The starting design was an antibody Fv directed at an Spx/MgsR family transcriptional regulator, and it sat on the target through its three heavy-chain CDRs. Every structure described here was computed, and every statement about binding was inferred from those models, with nothing measured.

Target sequence: MLKVYGIKNCNSMKKAFDLLNELGLQYEFHDYKKQGIDAESVKKWLDEKGADLILNKKGTTWKKLSEQEQQHALASEENLIETLVNHTSMIKRPVITDGTVKVVGFDEAQIRALK

Starting design: VH: EVQLLESGGRLVQPGGSLTLSCAASGFLVSLVPMSWLRQAPGKGLEWVSGINPEDGTTYYAASVKGRFTISRDNSKNTLYLQMNSLTADDTAVYYCAKLIRENGKLLGLRYWGQGTLVTVSS VL: DIQMTQSPSTLSASVGDRVNITCRASQSISNYLAWYQQKPGKAPKFLMYKASTLHTGVPSRFSGSGSGTEFTLTISSLQPDDFATYYCQHSYDPFFTFGQGTKVEIK

Computed backbone of the complex, before any changes:
Amino acid sequence: MLKVYGIKNCNSMKKAFDLLNELGLQYEFHDYKKQGIDAESVKKWLDEKGADLILNKKGTTWKKLSEQEQQHALASEENLIETLVNHTSMIKRPVITDGTVKVVGFDEAQIRALK
Amino acid sequence: EVQLLESGGRLVQPGGSLTLSCAASGFLVSLVPMSWLRQAPGKGLEWVSGINPEDGTTYYAASVKGRFTISRDNSKNTLYLQMNSLTADDTAVYYCAKLIRENGKLLGLRYWGQGTLVTVSS
Amino acid sequence: DIQMTQSPSTLSASVGDRVNITCRASQSISNYLAWYQQKPGKAPKFLMYKASTLHTGVPSRFSGSGSGTEFTLTISSLQPDDFATYYCQHSYDPFFTFGQGTKVEIK
Repeated sequence: MLKVYGIKNCNSMKKAFDLLNELGLQYEFHDYKKQGIDAESVKKWLDEKGADLILNKKGTTWKKLSEQEQQHALASEENLIETLVNHTSMIKRPVITDGTVKVVGFDEAQIRALK
Repeated sequence: EVQLLESGGRLVQPGGSLTLSCAASGFLVSLVPMSWLRQAPGKGLEWVSGINPEDGTTYYAASVKGRFTISRDNSKNTLYLQMNSLTADDTAVYYCAKLIRENGKLLGLRYWGQGTLVTVSS
Repeated sequence: DIQMTQSPSTLSASVGDRVNITCRASQSISNYLAWYQQKPGKAPKFLMYKASTLHTGVPSRFSGSGSGTEFTLTISSLQPDDFATYYCQHSYDPFFTFGQGTKVEIK
């Protein structure tokens, strides 16, 4: 069972949902705003894909942090996990899993490869 | 290592005002949920106020709403509680706490300071 | 507001006893319940959350159960370090409330 993490009101998410539906793929949606995220999932994603892929550095939420806040968040995996759990808008969307992370962010080729 | 140190508690006359501080180390107060709690002498624990780091939303117990204000100074890594219109019922040890959150829910008060005593008496 | 009621208010026990403390909520709080231990003159210590999940470093003789409106903290074999006051607290919404406390005293 595919699991799709993100938020509903986002262009990347709309494209991902449309493509998954076009492909006839079944999935469960996990809404960051309604359900948050647990530390275990974030740790697993960071271990599998790294911070550069998981952290949404281009988003306004991350950019509003001071340089010192950003440095603290990046100082250790533990700090980054805590930051992301408390600020889910800083996590890239979608994150698509099937046991492991398959897709991070909207990527048409990677989503089509799920079929 | 997470540490929280409250300060500013003292004797205040009824109707007076007071600001409590909570100096934090080992984490940044701007990035995590925080709360103030209190305990009157010989009594149980009472939650007073909380702040959500993501959107800055503040929450207050009915007993203090309109009189108390929670705030942060991120440059000093310090949480504050501004207390106005104090009465004898506000006499307590005041604690700040760092909360644990999982799956969008506040789950508990993981780390506590040692407390600071506020006495409201004529 | 969600009210939390603990029973008993005071409990006398001996080292080695099994101790149960009950906490009741005025409405369903699912499993969003935490427990704390407090000794005189000290800040409370976090014991567990989500009704039954032990906080890191808490001895395994502590366990929790329940959901909805009724919850129990169990100490399977009371130790000298366990004589303290215990509080439950709901975390169902941002407006936390505590039970009135249960003092566990030496018999």

Binder residues are prefixed HC (heavy chain) or LC (light chain), and unprefixed residues are the target's. Numbering runs sequentially along each chain, not by an antibody scheme.

In CDR-H1, HC L28 lay against helical E69 and H72, HC S30 hydrogen-bonded to E69, the HC L31 backbone bonded to H87, and HC V32 rested on E82. In CDR-H2, HC P53 and HC E54 flanked H87, with HC E54 also bonding to the T88 backbone. In CDR-H3, HC K98 formed a salt bridge with E82, HC N103 bonded to the backbone of loop residues I37 and D38, and HC E102 sat beside the like-charged D38. This design was the first reference, and each round was built on and compared with the reference of the time.

Round 1 combined HC P33L, P53G and E54S, which were predicted to weaken binding greatly. The variant could not be placed reliably. It lacked both side chains that had flanked H87, and losing two prolines may have loosened the loops.

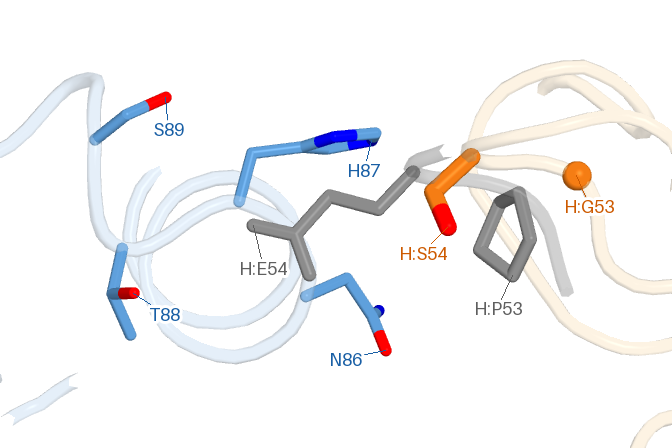
HC E54S and P53G near N86, H87, T88 and S89, with old side chains gray, new ones orange and target residues blue. Only one of the repeated predictions is pictured each time, with dashes for its possible hydrogen bonds; only those that persist from model to model count as bonds in the text.

In round 2, HC L28Q and N103H gave a design expected to be a weaker binder. The glutamine extended to Q68 but offered the helix a less hydrophobic surface. The histidine kept the main-chain bond to I37 and lost the bond to the D38 backbone. Either change could have been responsible.

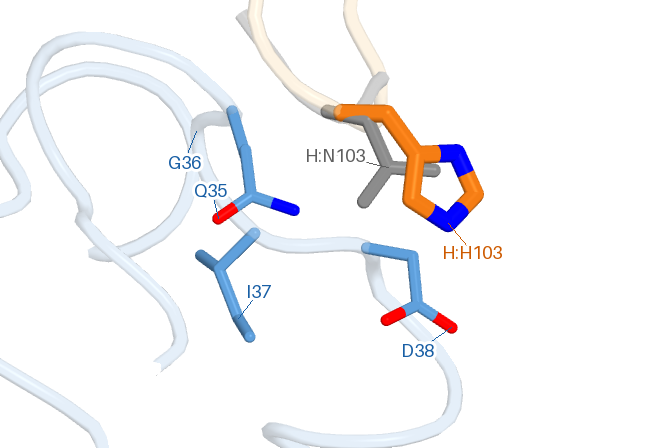
HC N103H beside Q35, G36, I37 and D38.

Round 3 introduced HC F27L and E102T, and binding was predicted to weaken. HC position 27 only grazed H72 with either residue. The threonine removed the like-charge pairing with D38 and bonded to the A39 backbone, so the contacts did not explain the decline.

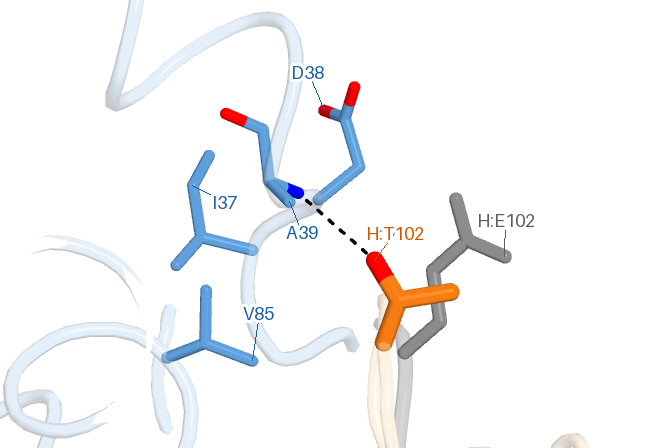
HC E102T beside I37, D38 and A39.

With HC F27Y and L31V, the round 4 design was expected to be a much weaker binder. The tyrosine stayed peripheral, while the valine kept the backbone bond to H87 and added packing against T83 and H87. Branching close to the backbone may have suited CDR-H1 poorly, although the tyrosine could also have contributed.

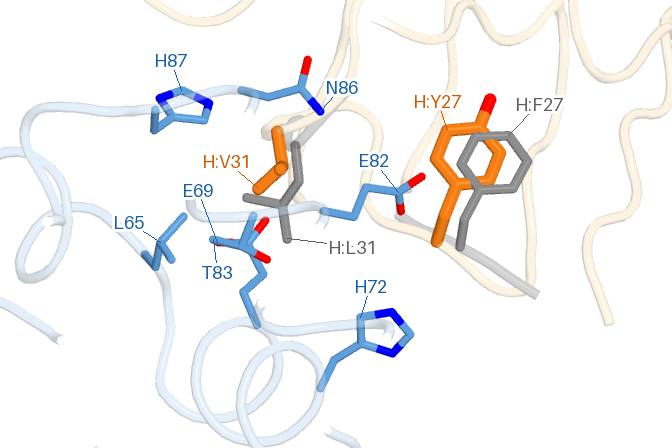
HC L31V and F27Y near H72, E82, T83 and H87.

Round 5 paired HC L28F with S30T and was predicted to strengthen binding. The phenylalanine spanned Q68, E69 and H72, plausibly because a flat ring covers a helix face well. The threonine kept the E69 hydrogen bond, nestled against that residue and gained a backbone bond to H87. This design became the reference.

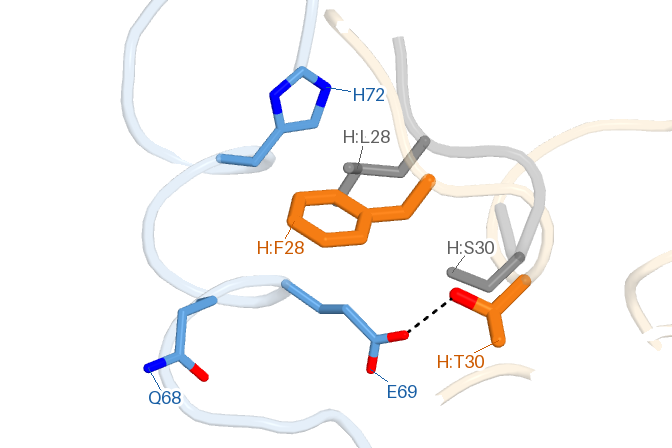
HC L28F and S30T against Q68, E69 and H72.

HC T30N and G104S, in round 6, yielded a design expected to be a stronger binder. The asparagine retained only the E69 bond in this model. Where glycine had merely brushed Q35–I37, the serine hydrogen-bonded to the G36 backbone, and nearby HC E102 bonded to the A39 backbone. Firmer anchoring of CDR-H3 may have explained the gain. Both substitutions were carried forward.

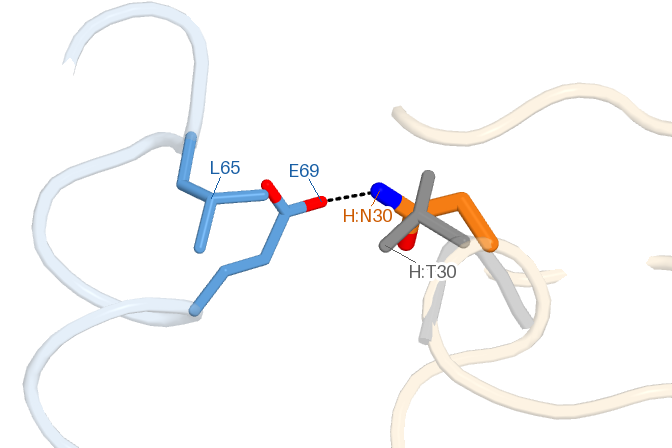
HC T30N near L65 and E69.

Round 7 tested HC F28I, N103S and S104A, which together were predicted to weaken binding. The isoleucine fell short of Q68, and the serine kept the loop hydrogen bonds but lost its packing against I37 and D38. The alanine exchanged the G36 bond for contact with Q35, while HC E102 let go of A39. The cost may have been spread across both loops.

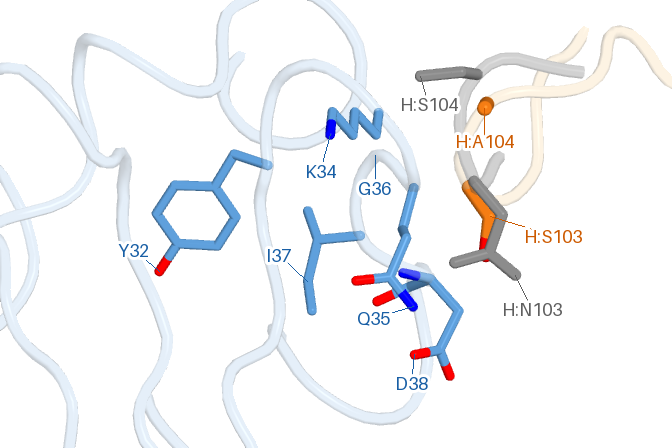
HC N103S and S104A along Q35, G36, I37 and D38.

In round 8, HC G26Q, F28Y and N103G left predicted binding about the same. The glutamine remained marginal, and the tyrosine covered the same helix residues as phenylalanine. The glycine kept only the main-chain bond to I37, a loss perhaps offset by new bonds from HC E54 to S89. The reference was retained.

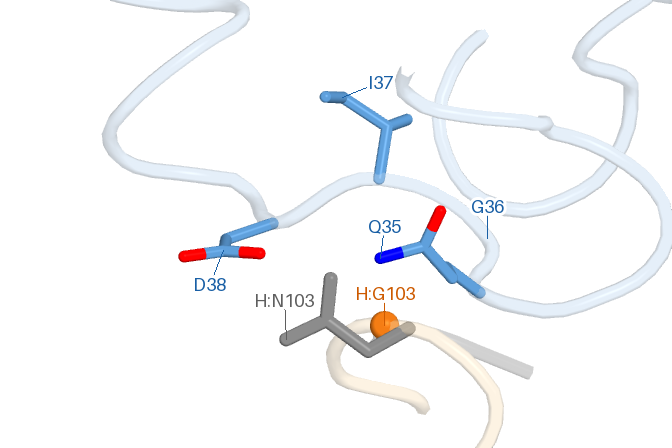
HC N103G beside G36, I37 and D38.

Round 9 combined HC F28Y with L31H, and the result was expected to be a far weaker binder. No dependable pose emerged. Since the tyrosine had been tolerated in round 8, the likelier cause was the histidine, a polar ring replacing a leucine that lay against hydrophobic L65.

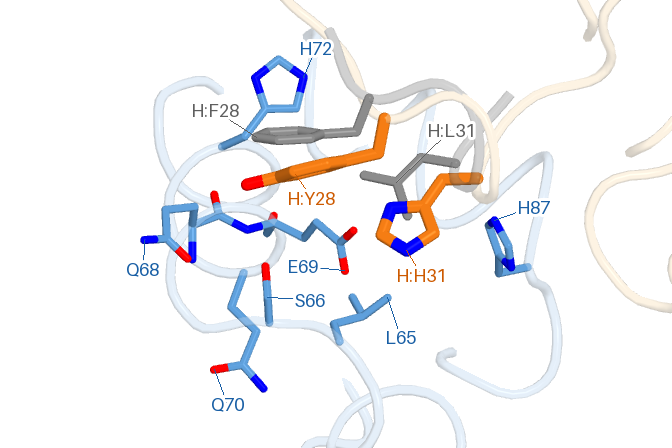
HC L31H and F28Y, laid onto the reference pose, near L65, Q68, E69, H72 and H87.

In round 10, HC R101M, HC R110S and LC F96L were predicted to strengthen binding. Methionine, flexible and uncharged, settled against N86, which arginine had hardly reached. The serine gave up a salt bridge with E78, and LC position 96 had no lasting target contact before or after. The HC L31 backbone now bonded to N86, and HC E54 to S89. A closer fit around N86 was a plausible explanation, though no substitution was tested alone. This design became the reference.

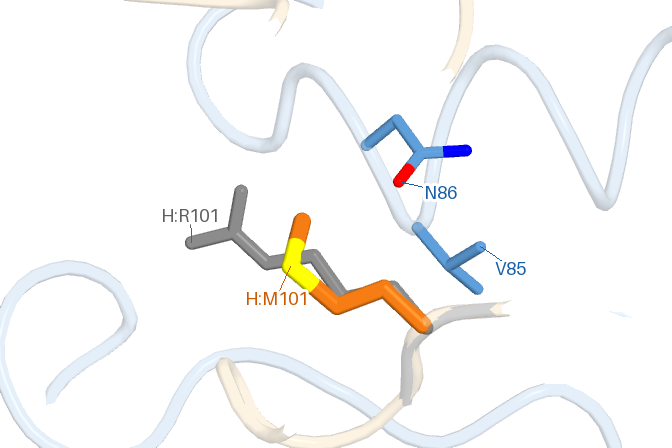
HC R101M beside V85 and N86.

Round 11, with HC L31I and E102D, produced a design expected to be a weaker binder. The isoleucine kept L65 and added T83 and H87, but its backbone bond shifted from N86 to H87. The shorter aspartate eased the like-charge contact with D38 while losing its packing against A39. As in round 4, extra contacts from a β-branched HC residue 31 brought no evident benefit.

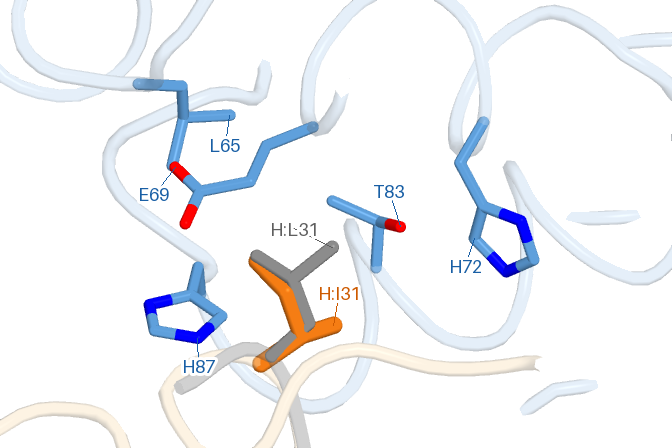
HC L31I among L65, T83 and H87.

Binding was predicted to weaken when round 12 introduced HC L31V and P33A. The valine left L65 for T83 and likewise bonded to H87 in place of N86. The alanine scarcely reached N86, on which the proline had rested, so both substitutions appeared to loosen the hold on that residue.

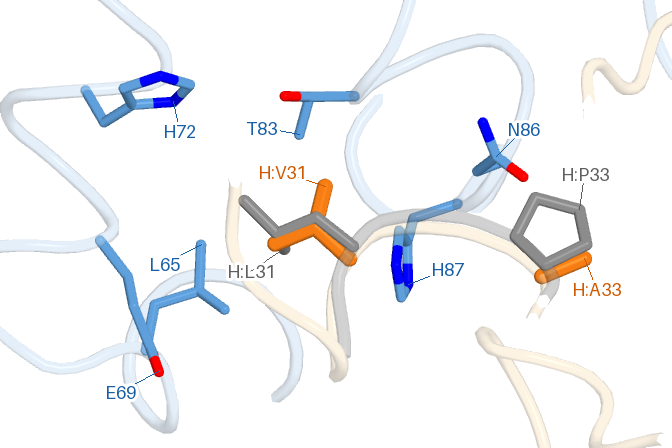
HC L31V and P33A near L65, T83, N86 and H87.

Round 13 brought HC P53R and K98Y, and the design was expected to be a much weaker binder. Its position on the target was unresolved. Tyrosine could not replace the lysine's salt bridge with E82, and a long arginine may not have fitted where proline met N86.

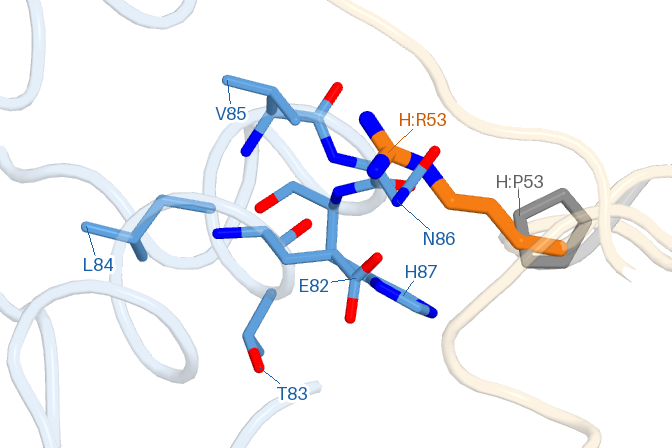
HC P53R, laid onto the reference pose, near V85, N86 and H87.

HC F28V and K98R, in round 14, were predicted to weaken binding sharply. Arginine preserved the E82 salt bridge, but the small valine lost Q68. HC N30 also lost a backbone bond to H87, and HC E102 its bond to A39. Reduced coverage of the helix fitted the earlier results at HC position 28, although a cost from the bulkier arginine could not be excluded.

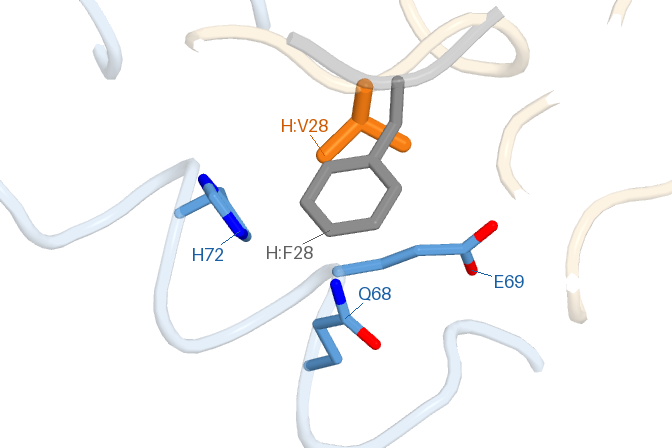
HC F28V against Q68, E69 and H72.

In round 15, HC E102R and N103K made a design expected to be a far weaker binder. Positive charges might have complemented D38, yet neither new residue kept a stable target contact, and the HC L31 bond to N86 also disappeared. The hold on I37–A39 seemed to depend more on local fit and backbone bonding than on charge.

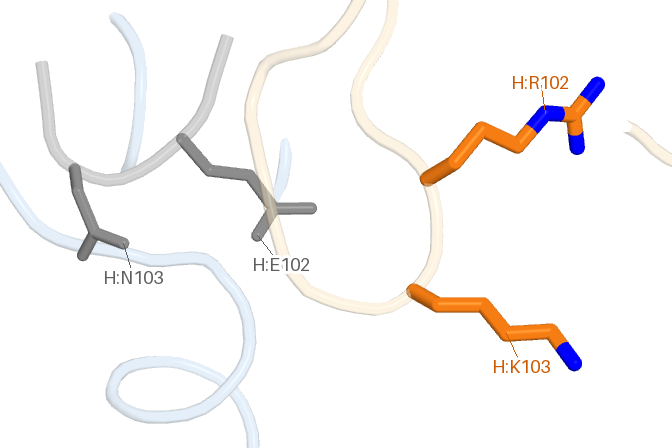
HC N103K and E102R, with the reference laid onto the new pose and no target residue close enough to draw.

Round 16 combined HC D55E, M101E and S110T, which were predicted to weaken binding substantially. The models did not support a clear pose. HC positions 55 and 110 had no persistent target contacts, so suspicion fell on the charged glutamate that replaced methionine against N86.

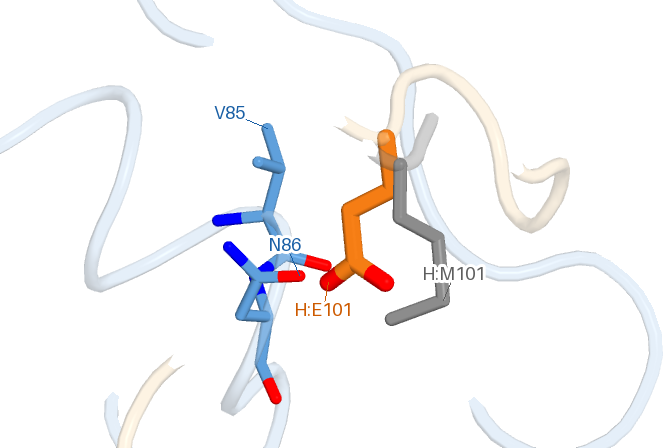
HC M101E, laid onto the reference pose, beside V85 and N86.

The best design overall was that of round 10. It carried HC L28F, S30N, R101M, G104S and R110S together with LC F96L, had a confidently modelled interface, and was expected to be a much stronger binder than the starting design.

Final design: VH: EVQLLESGGRLVQPGGSLTLSCAASGFFVNLVPMSWLRQAPGKGLEWVSGINPEDGTTYYAASVKGRFTISRDNSKNTLYLQMNSLTADDTAVYYCAKLIMENSKLLGLSYWGQGTLVTVSS VL: DIQMTQSPSTLSASVGDRVNITCRASQSISNYLAWYQQKPGKAPKFLMYKASTLHTGVPSRFSGSGSGTEFTLTISSLQPDDFATYYCQHSYDPFLTFGQGTKVEIK

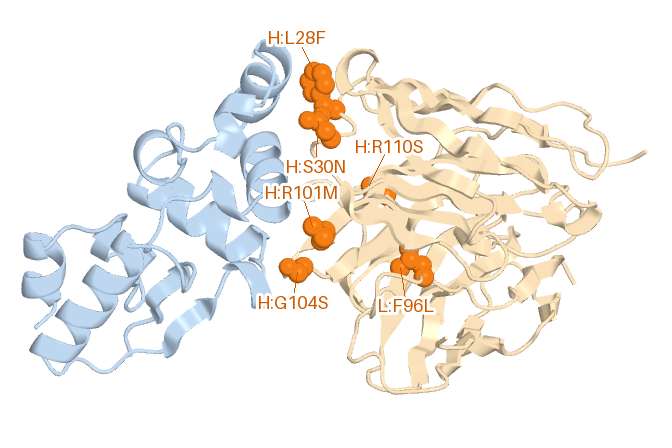
The final complex, with the target pale blue, the binder pale orange and side chains differing from the start as orange spheres.

Because substitutions were always made in groups, preferences at single positions remained inferences. On the Q68/E69/H72 helix, the predictions favored an aromatic ring at HC position 28 and a hydrogen-bonding partner for E69 at HC position 30. Leucine was preferred at HC position 31, beside L65. Around E82–S89, they favored HC K98 for the salt bridge, HC V32 against E82, prolines at HC positions 33 and 53 and methionine at HC position 101 against N86, and HC E54 reaching H87 and S89. The G36–A39 loop was best held through its backbone by HC E102, N103 and S104, although glycine was tolerated at HC position 103 in one combination.

The predictions disfavored smaller aliphatic or polar residues at HC position 28, β-branched residues or histidine at HC position 31, replacement of either proline, and charged side chains facing N86. They also argued against altering HC E102 merely to relieve its like-charge pairing with D38, since every design that replaced it was expected to bind more weakly.